Designing a minibinder against the chemotaxis protein CheW

The surface this binder covers on bacterial CheW combines several strands, a proline-containing loop and the end of a helix. Much of it is hydrophobic, with polar and charged side chains mixed in.

Target sequence: MEGQYRYIEPPMRFSTSGGNMAGDAIHKSDLILDEIKRRRTRERTTVDVEDRKVKLVIFTLAGNCFAFCGKDVKKILPVPRIYAVPGSPDFILGVIHERGDVESVIAINAFLGLPELARTQSNRIAVAEGGGMRSGIMLEAILDVIDLPESAIKPPLPTLDRSRRELVTGETAHGDRNVTLLDIGNIFGRMAV

Starting binder, 63 residues in three helices: PPPLSSSSLSLRLLFKVLSKPFGKGSKDAEARKITEAARKAEKSDSEAAIEEFMRLLIKLADQ

The two are predicted to dock like this:
């Protein structure tokens, strides 16, 4: 009985004892109400035995923990030679060749109120898509890639200022550290304005 | 409408950013050529303008 709601009006109330027609009507009413409850539960929630999981790519910027939704991250690369683009703003680190394509590489630190990253062997580029745009994003380090229930992601902190709140989807924990989940589409949109 | 190639999608952020005035103008002829191509790609959003922008970036990466 998957899919459509079926609403069935219960018949008149009768005694529940015995096998007469009155007992059948009351018994049918109980079964109908139970079926309506089961259909409401199925339509409103996921299957009972599993939570919906979301994949997070957890990383650092300037010693702070952030995440992207895994669905938005297309690949993670070690940092190759980056070719500077003359006349670009500072947050455009440049372009790279990636499997026959040209990919831009950006730093998001300034948009988050963070200092510039030092170049280290731990740096990675996350190639991400969102808001109809795609770019490599320079990360300080990848800490983990995990699956967690959507319910483990809490709303953004109410103390975030307005400009940064638009860039944040929510927060969660990883070990003893707070992790801020970022909205890639809104970050790219901010840069393209 | 054809789906955007991965190269076109990858460059969309870049040409949108480079098409804007963002501080001092560049005196470098190469920088001016790149930003002008970015403005054309942003204004027209045509495959031909995006391909020209990509060609200039590829040339840059081959130096």
């Amino acid at each position: 009985m998957e899919g459509q709601y079926r609403y069935i009006e219960p018949p008149m109330r009768f005694s529940t004892s015995g096998g007469n027609m009155a007992g059948d009507a009351i018994h049918k009413s109980d079964l109908i109400l139970d079926e309506i409850k089961r259909r409401r539960t199925r339509e409103r929630t996921t299957v009972d035995v599993e939570d919906r999981k979301v994949k997070l790519v957890i990383f650092t910027l300037a010693g702070n923990c952030f995440a992207f939704c895994g669905k938005d991250v297309k690949k993670i690369l070690p940092v190759p030679r980056i070719y500077a683009v003359p006349g670009s703003p500072d947050f455009i680190l440049g372009v790279i060749h990636e499997r026959g394509d040209v990919e831009s590489v950006i730093a998001i630190n300034a948009f988050l109120g963070l200092p510039e990253l030092a170049r280290t062997q731990s740096n990675r580029i996350a190639v991400a898509e969102g808001g109809g745009m795609r770019s490599g994003i320079m990360l300080e380090a990848i800490l983990d890639v995990i699956d967690l229930p959507e319910s483990a992601i809490k709303p953004p902190l109410p103390t975030l200022d307005r400009s940064r709140r638009e860039l944040v989807t929510g927060e969660t924990a990883h070990g003893d550290r707070n992790v801020t989940l970022l909205d890639i589409g809104n970050i790219f949109g901010r840069m393209a304005v | 409408p054809p789906p955007l190639s991965s190269s076109s999608l990858s460059l969309r952020l870049l040409f949108k950013v480079l098409s804007k005035p963002f501080g001092k103008g560049s005196k470098d002829a190469e920088a001016r050529k790149i930003t002008e191509a970015a403005r054309k790609a942003e204004k027209s959003d045509s495959e031909a303008a995006i391909e020209e922008f990509m060609r200039l970036l590829i040339k840059l990466a081959d130096q």

The binder's first helix runs from target Asp101 and Arg134 past Met133 and Ile92 to Val193. Its other helices meet the target at Tyr83, Val85 and Pro86. All structures and effects here are computed by comparing predicted interfaces, and none is measured. Each trial makes swaps in the best binder so far, called the reference.

Trial 1. Does S10A+L18F+K20E+I34L leave the binder's affinity intact? Prediction: no, affinity drops sharply, and the reference stays. Binder Ser10 hydrogen-bonds to target Glu103, and binder Lys20 to the backbone of target Ala192 and Val193. Alanine has no hydroxyl and glutamate reverses the charge, so either could matter. The variant has no reliable placement on the target, however, and the four swaps cannot be separated.

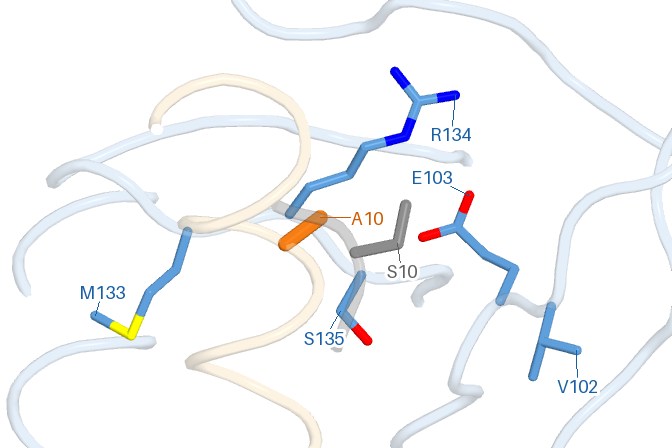
S10A overlaid on the earlier pose near target Glu103 and Arg134, with the old side chain gray, the new one orange and target residues blue. Only one of the repeated predictions is pictured each time, with dashes for its possible hydrogen bonds; the discussion ignores those that don't recur across predictions.

Trial 2. How does the I34P variant compare with the reference in affinity? Prediction: it falls far short and is discarded. Binder Ile34, in the second helix, rests against target Pro86, whereas the variant finds no convincing binding position. Proline lacks the backbone NH that a helix needs, so it probably disturbs the fold as well as that contact.

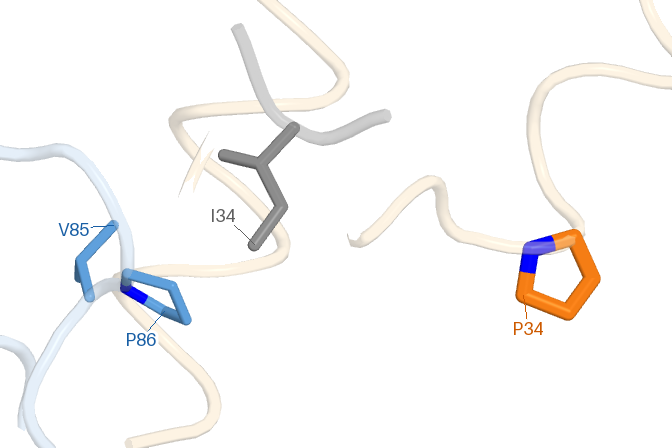
I34P overlaid on the earlier pose beside target Val85 and Pro86.

Trial 3. Tell me if I58E compromises binding. Prediction: it doesn't; it strengthens it, and the variant becomes the reference. Binder Ile58, in the third helix, makes no lasting contact. Glutamate lies against target Tyr83 and hydrogen-bonds to target His97. It plausibly suits this spot because its carbon stem can cover a ring while its tip meets a polar partner.

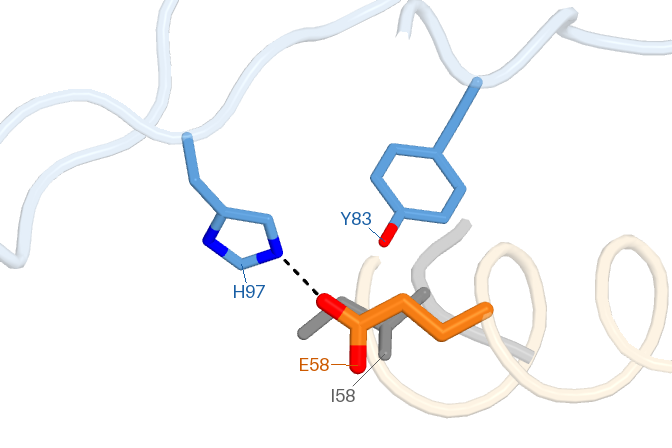
I58E near target Tyr83 and His97, with the old binder overlaid on the new pose.

Trial 4. In which direction does M54L push binding? Prediction: nowhere much, so Met54 remains. In the binder's third helix, methionine touches target Val95 and Val102, while leucine touches Tyr83 and His97. One set of contacts seems to stand in for the other.

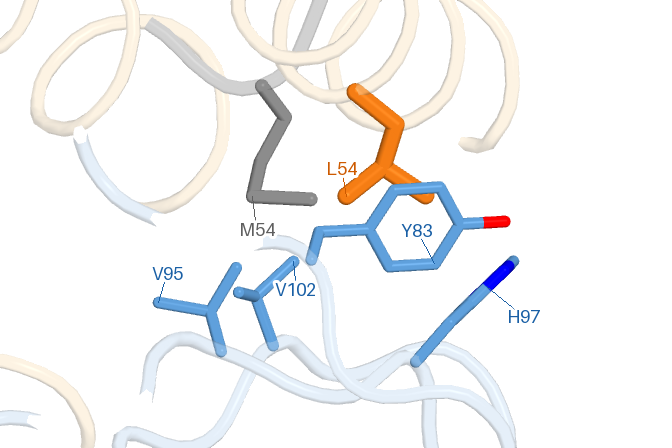
M54L among target Tyr83, Val95, His97 and Val102.

Trial 5. What does L13D+L18H+A31L+I34F do to recognition of the target? Prediction: recognition suffers badly, and the swaps are dropped. Binder Leu13 sits in a hydrophobic pocket of target Ile106, Met133, Phe188, Met191 and Ala192, where burying a charged aspartate should be costly. That is only a suspicion, since three contacts with the target's Val85 to Ser88 loop also change and no dependable complex emerges.

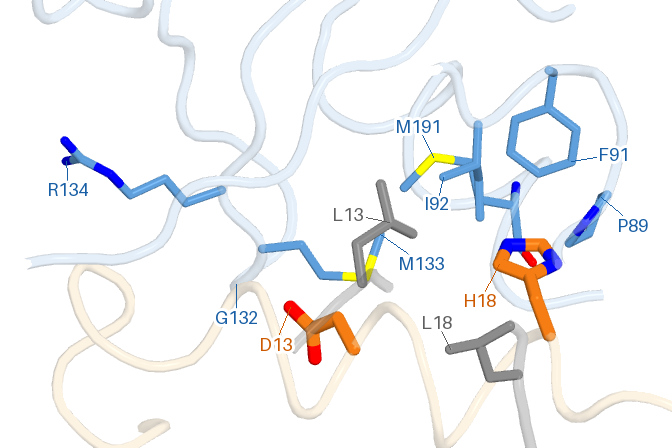
L18H and L13D, with target Pro89, Phe91, Ile92, Met133 and Met191.

Trial 6. Does L11M+L13F+V17I+P21Y help or harm binding? Prediction: it helps, and all four swaps enter the reference. Binder Phe13 occupies the same pocket, adding target Ser135 and giving up Ala192. Binder Ile17 touches target Phe91, Ile92 and Met191, and binder Tyr21 reaches target Pro89, where proline had no steady partner. Binder Met11 keeps target Val102 and Glu103 but leaves Val95 and Ser104. Fuller hydrophobic coverage is a likely explanation, though no single swap can claim the gain.

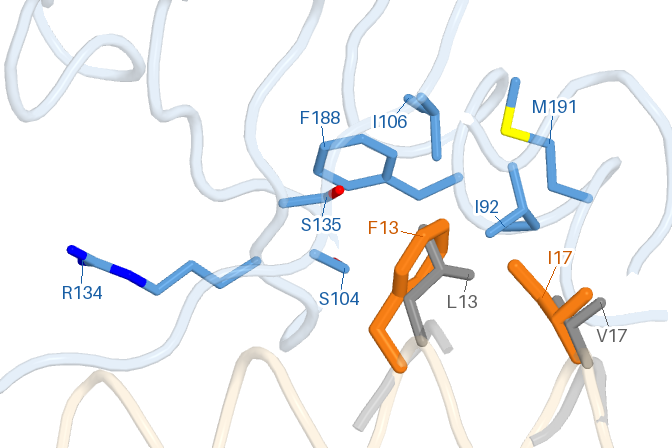
L13F and V17I, with target Ile92, Ile106, Ser135, Phe188 and Met191.

Trial 7. Is affinity preserved after L18I+K20Y+Y21L+I34M? Prediction: no, it falls steeply, and the reference holds. Binder Ile18 loses leucine's contacts with target Val85 and Ser88, and binder Met34 makes no steady contact. Binder Tyr20 still touches target Val193 but lacks lysine's hydrogen bond. Binder Leu21 spreads over target Gly87 to Pro89, apparently without making up for these losses.

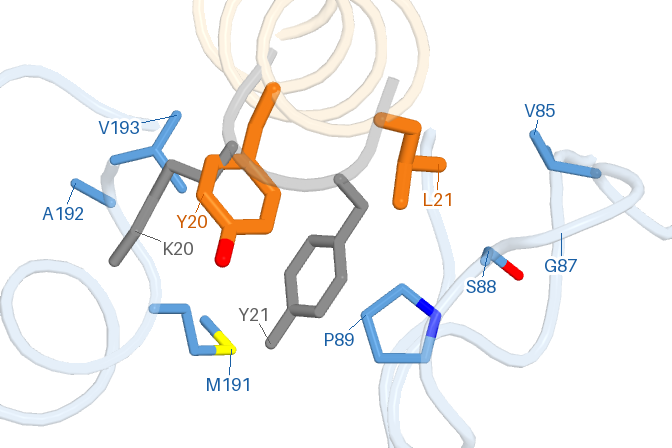
Y21L and K20Y, with target Gly87, Ser88, Pro89 and Val193.

Trial 8. How does S6P measure up in affinity? Prediction: it matches the reference closely and is not adopted. Serine and proline at binder position 6 both lean on target Arg134. Near the start of a helix, proline's missing NH usually matters little, which may explain the contrast with position 34.

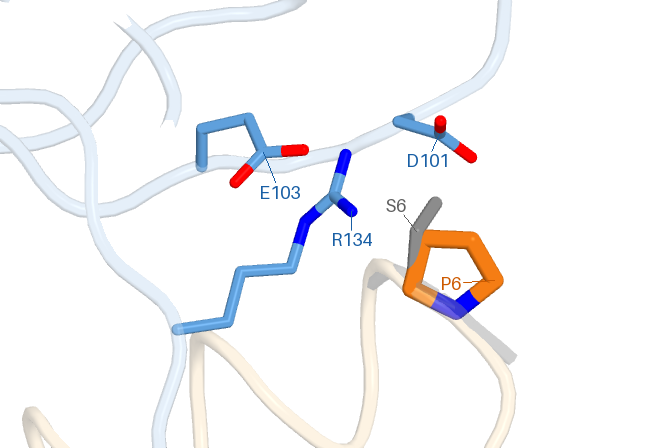
S6P beside target Asp101, Glu103 and Arg134.

Trial 9. Is binding compromised by F22Y+S26R+M54L+L60I? Prediction: no, it is about the same, and the reference is unchanged. Binder Tyr22, in a loop, gains a hydrogen bond to the backbone of target Pro86 but leaves Val85. Binder Leu54 gives up target Val95, and binder Glu58 loses its bond to target His97. Binder Ile60 keeps target Pro86, while binder Arg26 has no steady partner. Gains and losses appear to cancel.

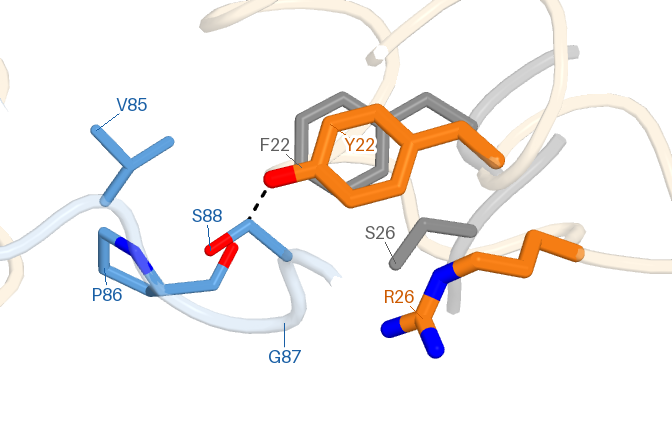
F22Y and S26R, with the target loop from Val85 to Ser88.

Trial 10. Which way does E58D move binding? Prediction: it stays roughly put, so Glu58 is kept. The binder's shorter aspartate still touches target Tyr83 but trades the His97 hydrogen bond for a salt bridge with target Arg81. Either acid evidently finds a partner here.

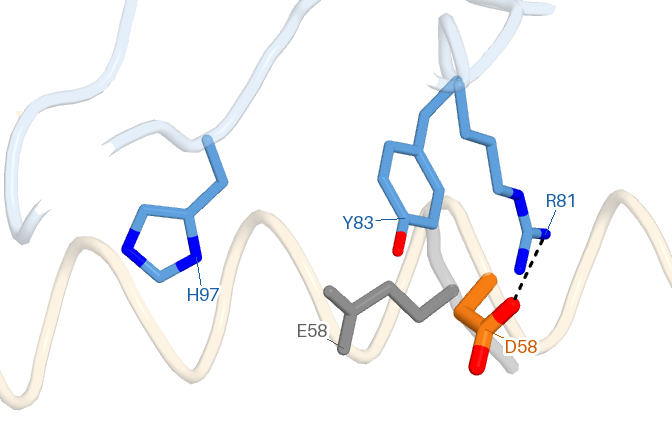
E58D among target Arg81, Tyr83 and His97.

Trial 11. How does Y21N+I34Q+L57P+A61I affect recognition? Prediction: recognition suffers heavily, and none of the swaps is retained. The variant cannot be placed on the target with confidence. Polar amides replace binder residues that touch target Pro89 and graze Pro86, and isoleucine adds bulk beside target Tyr83. Proline may also kink the third helix where binder Leu57 covers target Val85 and Val95. Any of these could contribute.

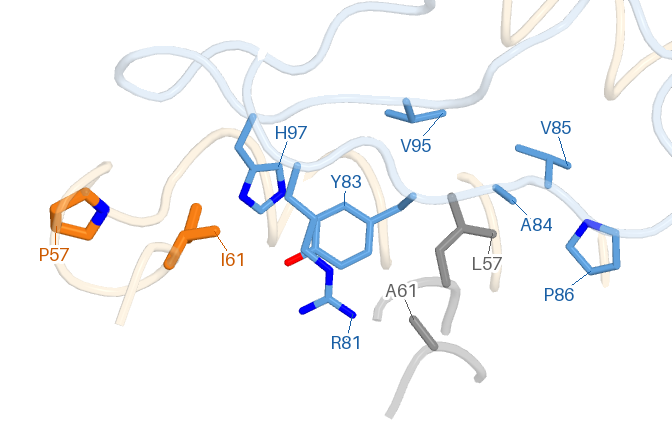
A61I and L57P overlaid on the earlier pose near target Tyr83, Val85 and Val95.

Trial 12. Tell me plainly whether S7V+L9Y+K16M+I50F helps or harms binding. Prediction: it harms it greatly and is set aside. Binder Val7 cannot make serine's hydrogen bond to the backbone of target Val102, and binder Met16 loses lysine's contact with target Ala192. Binder Tyr9 keeps its predecessor's partners. Binder Phe50 reaches target Tyr83, Val95 and His97, but the binder shifts and its Glu58 loses Tyr83 and His97. The larger ring may be crowding that site.

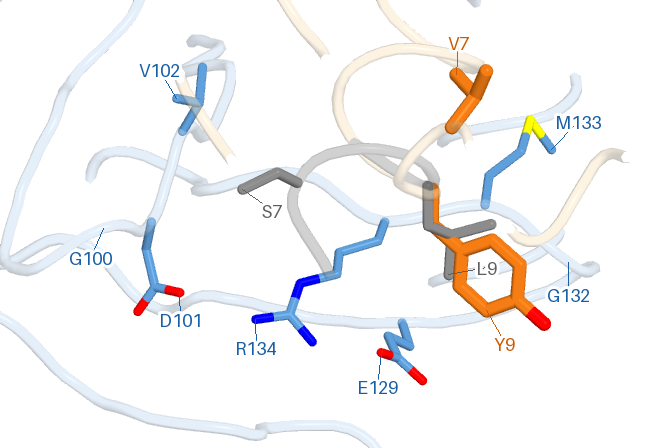
L9Y and S7V, with target Val102, Glu129, Met133 and Arg134.

Trial 13. Does affinity survive S6T+L9E+F13V+L14M? Prediction: no, it drops a long way, and the reference stands. Binder Val13 only brushes target Met133, vacating the pocket that phenylalanine fills. Binder Glu9 loses leucine's contacts with target Glu129, Met133 and Arg134, and binder Met14 moves from target Ile92 and Ser104 to Val95. Binder Thr6 merely grazes target Arg134. The first helix seems to lose much of its hydrophobic hold.

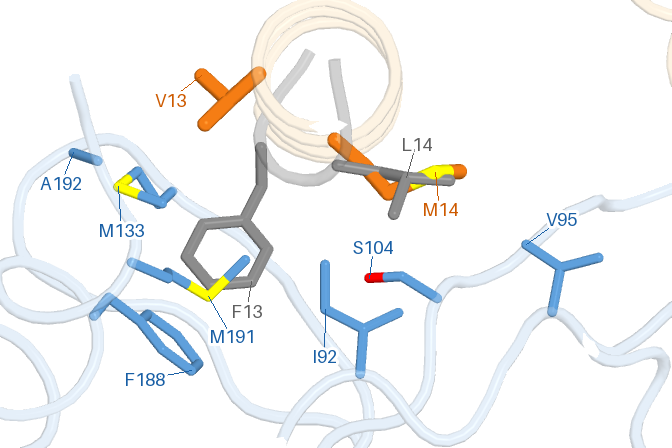
F13V and L14M, with target Ile92, Val95, Met133, Phe188 and Met191.

Trial 14. Where does L9R+L18N+K20R+A61V stand in affinity? Prediction: far below the reference, so it goes no further. Binder Arg9 forms a salt bridge with target Glu129, but also approaches the like-charged Arg134 and leaves Met133. Binder Asn18 loses target Val85, while binder Arg20 and Val61 keep the old contacts. Repulsion and lost hydrophobic packing may outweigh the new bridge.

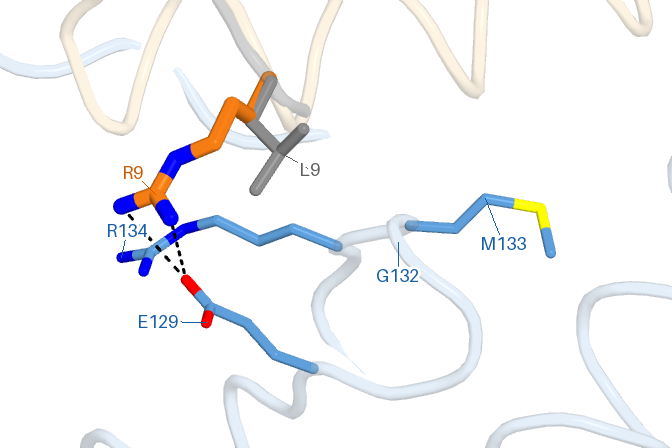
L9R beside target Glu129, Met133 and Arg134.

Trial 15. Tell me if L18Y weakens binding. Prediction: it doesn't; binding strengthens, and this becomes the reference. Binder Tyr18 retains leucine's packing against target Val85 and Ser88 and adds a hydrogen bond to the backbone of Pro86. A ring tipped with a hydroxyl seems well matched to this loop. Phenylalanine, histidine, isoleucine and asparagine appear here only alongside other swaps, so their individual effects are unknown.

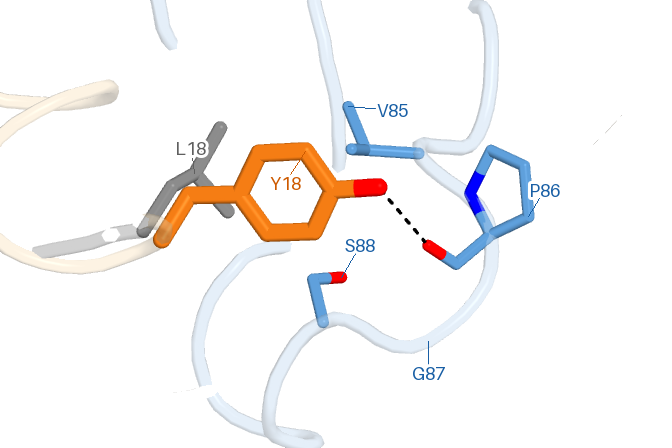
L18Y against target Val85, Pro86, Gly87 and Ser88.

Trial 16. In which direction does S6P+S7T+S26N+K43A push binding? Prediction: upward, and all four swaps are kept. Binder Thr7 preserves the hydrogen bond to the backbone of target Val102, packs against that residue and adds a bond to target Asp101. Binder Pro6 settles against target Arg134, while binder positions 26 and 43 have no steady contact before or after. Threonine is a plausible contributor, since S6P alone changes little in trial 8, but it is never tested by itself.

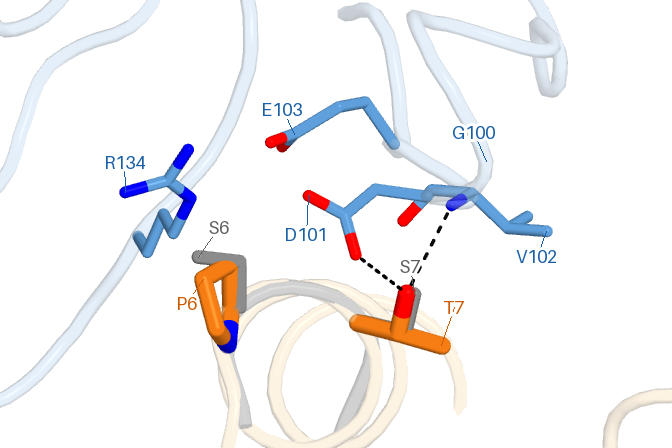
S6P and S7T, with target Asp101, Val102, Glu103 and Arg134.

The best design overall combines the swaps of trials 3, 6, 15 and 16. It is predicted to bind far better than the starting binder, with a confidently modelled interface.

Final sequence: PPPLSPTSLSMRFLFKIYSKYFGKGNKDAEARKITEAARKAEASDSEAAIEEFMRLLEKLADQ

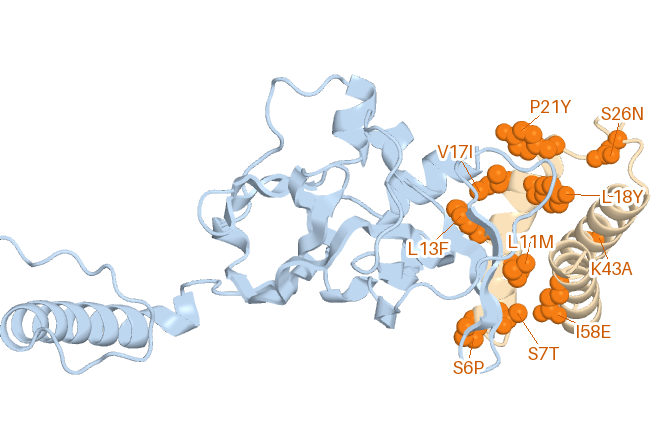
The final complex, with the target pale blue, the binder pale orange and side chains that differ from the start as orange spheres.

What does this target want from a binder? The predictions favor a hydrophobic face on the first helix, with binder Phe13 in the pocket of target Ile106, Met133, Phe188 and Met191, and binder Leu14 and Ile17 over target Ile92. Polar anchors flank that face: hydroxyls at binder positions 7 and 10 for target Asp101 to Ser104, and binder Lys20 for the backbone of target Ala192 and Val193. The target's loop from Val85 to Pro89 is well served by binder Tyr18 and Tyr21, with Ile34, Leu57 and Leu60 alongside. The third helix does well with methionine or leucine at 54 and an acid at 58, near target Tyr83, His97 and Arg81.

The predictions disfavor proline at binder position 34, and probably at 57. They also caution against small or charged residues at 13, charges at 9 and losing the hydroxyl at 7, though those warnings rest on swaps made in groups.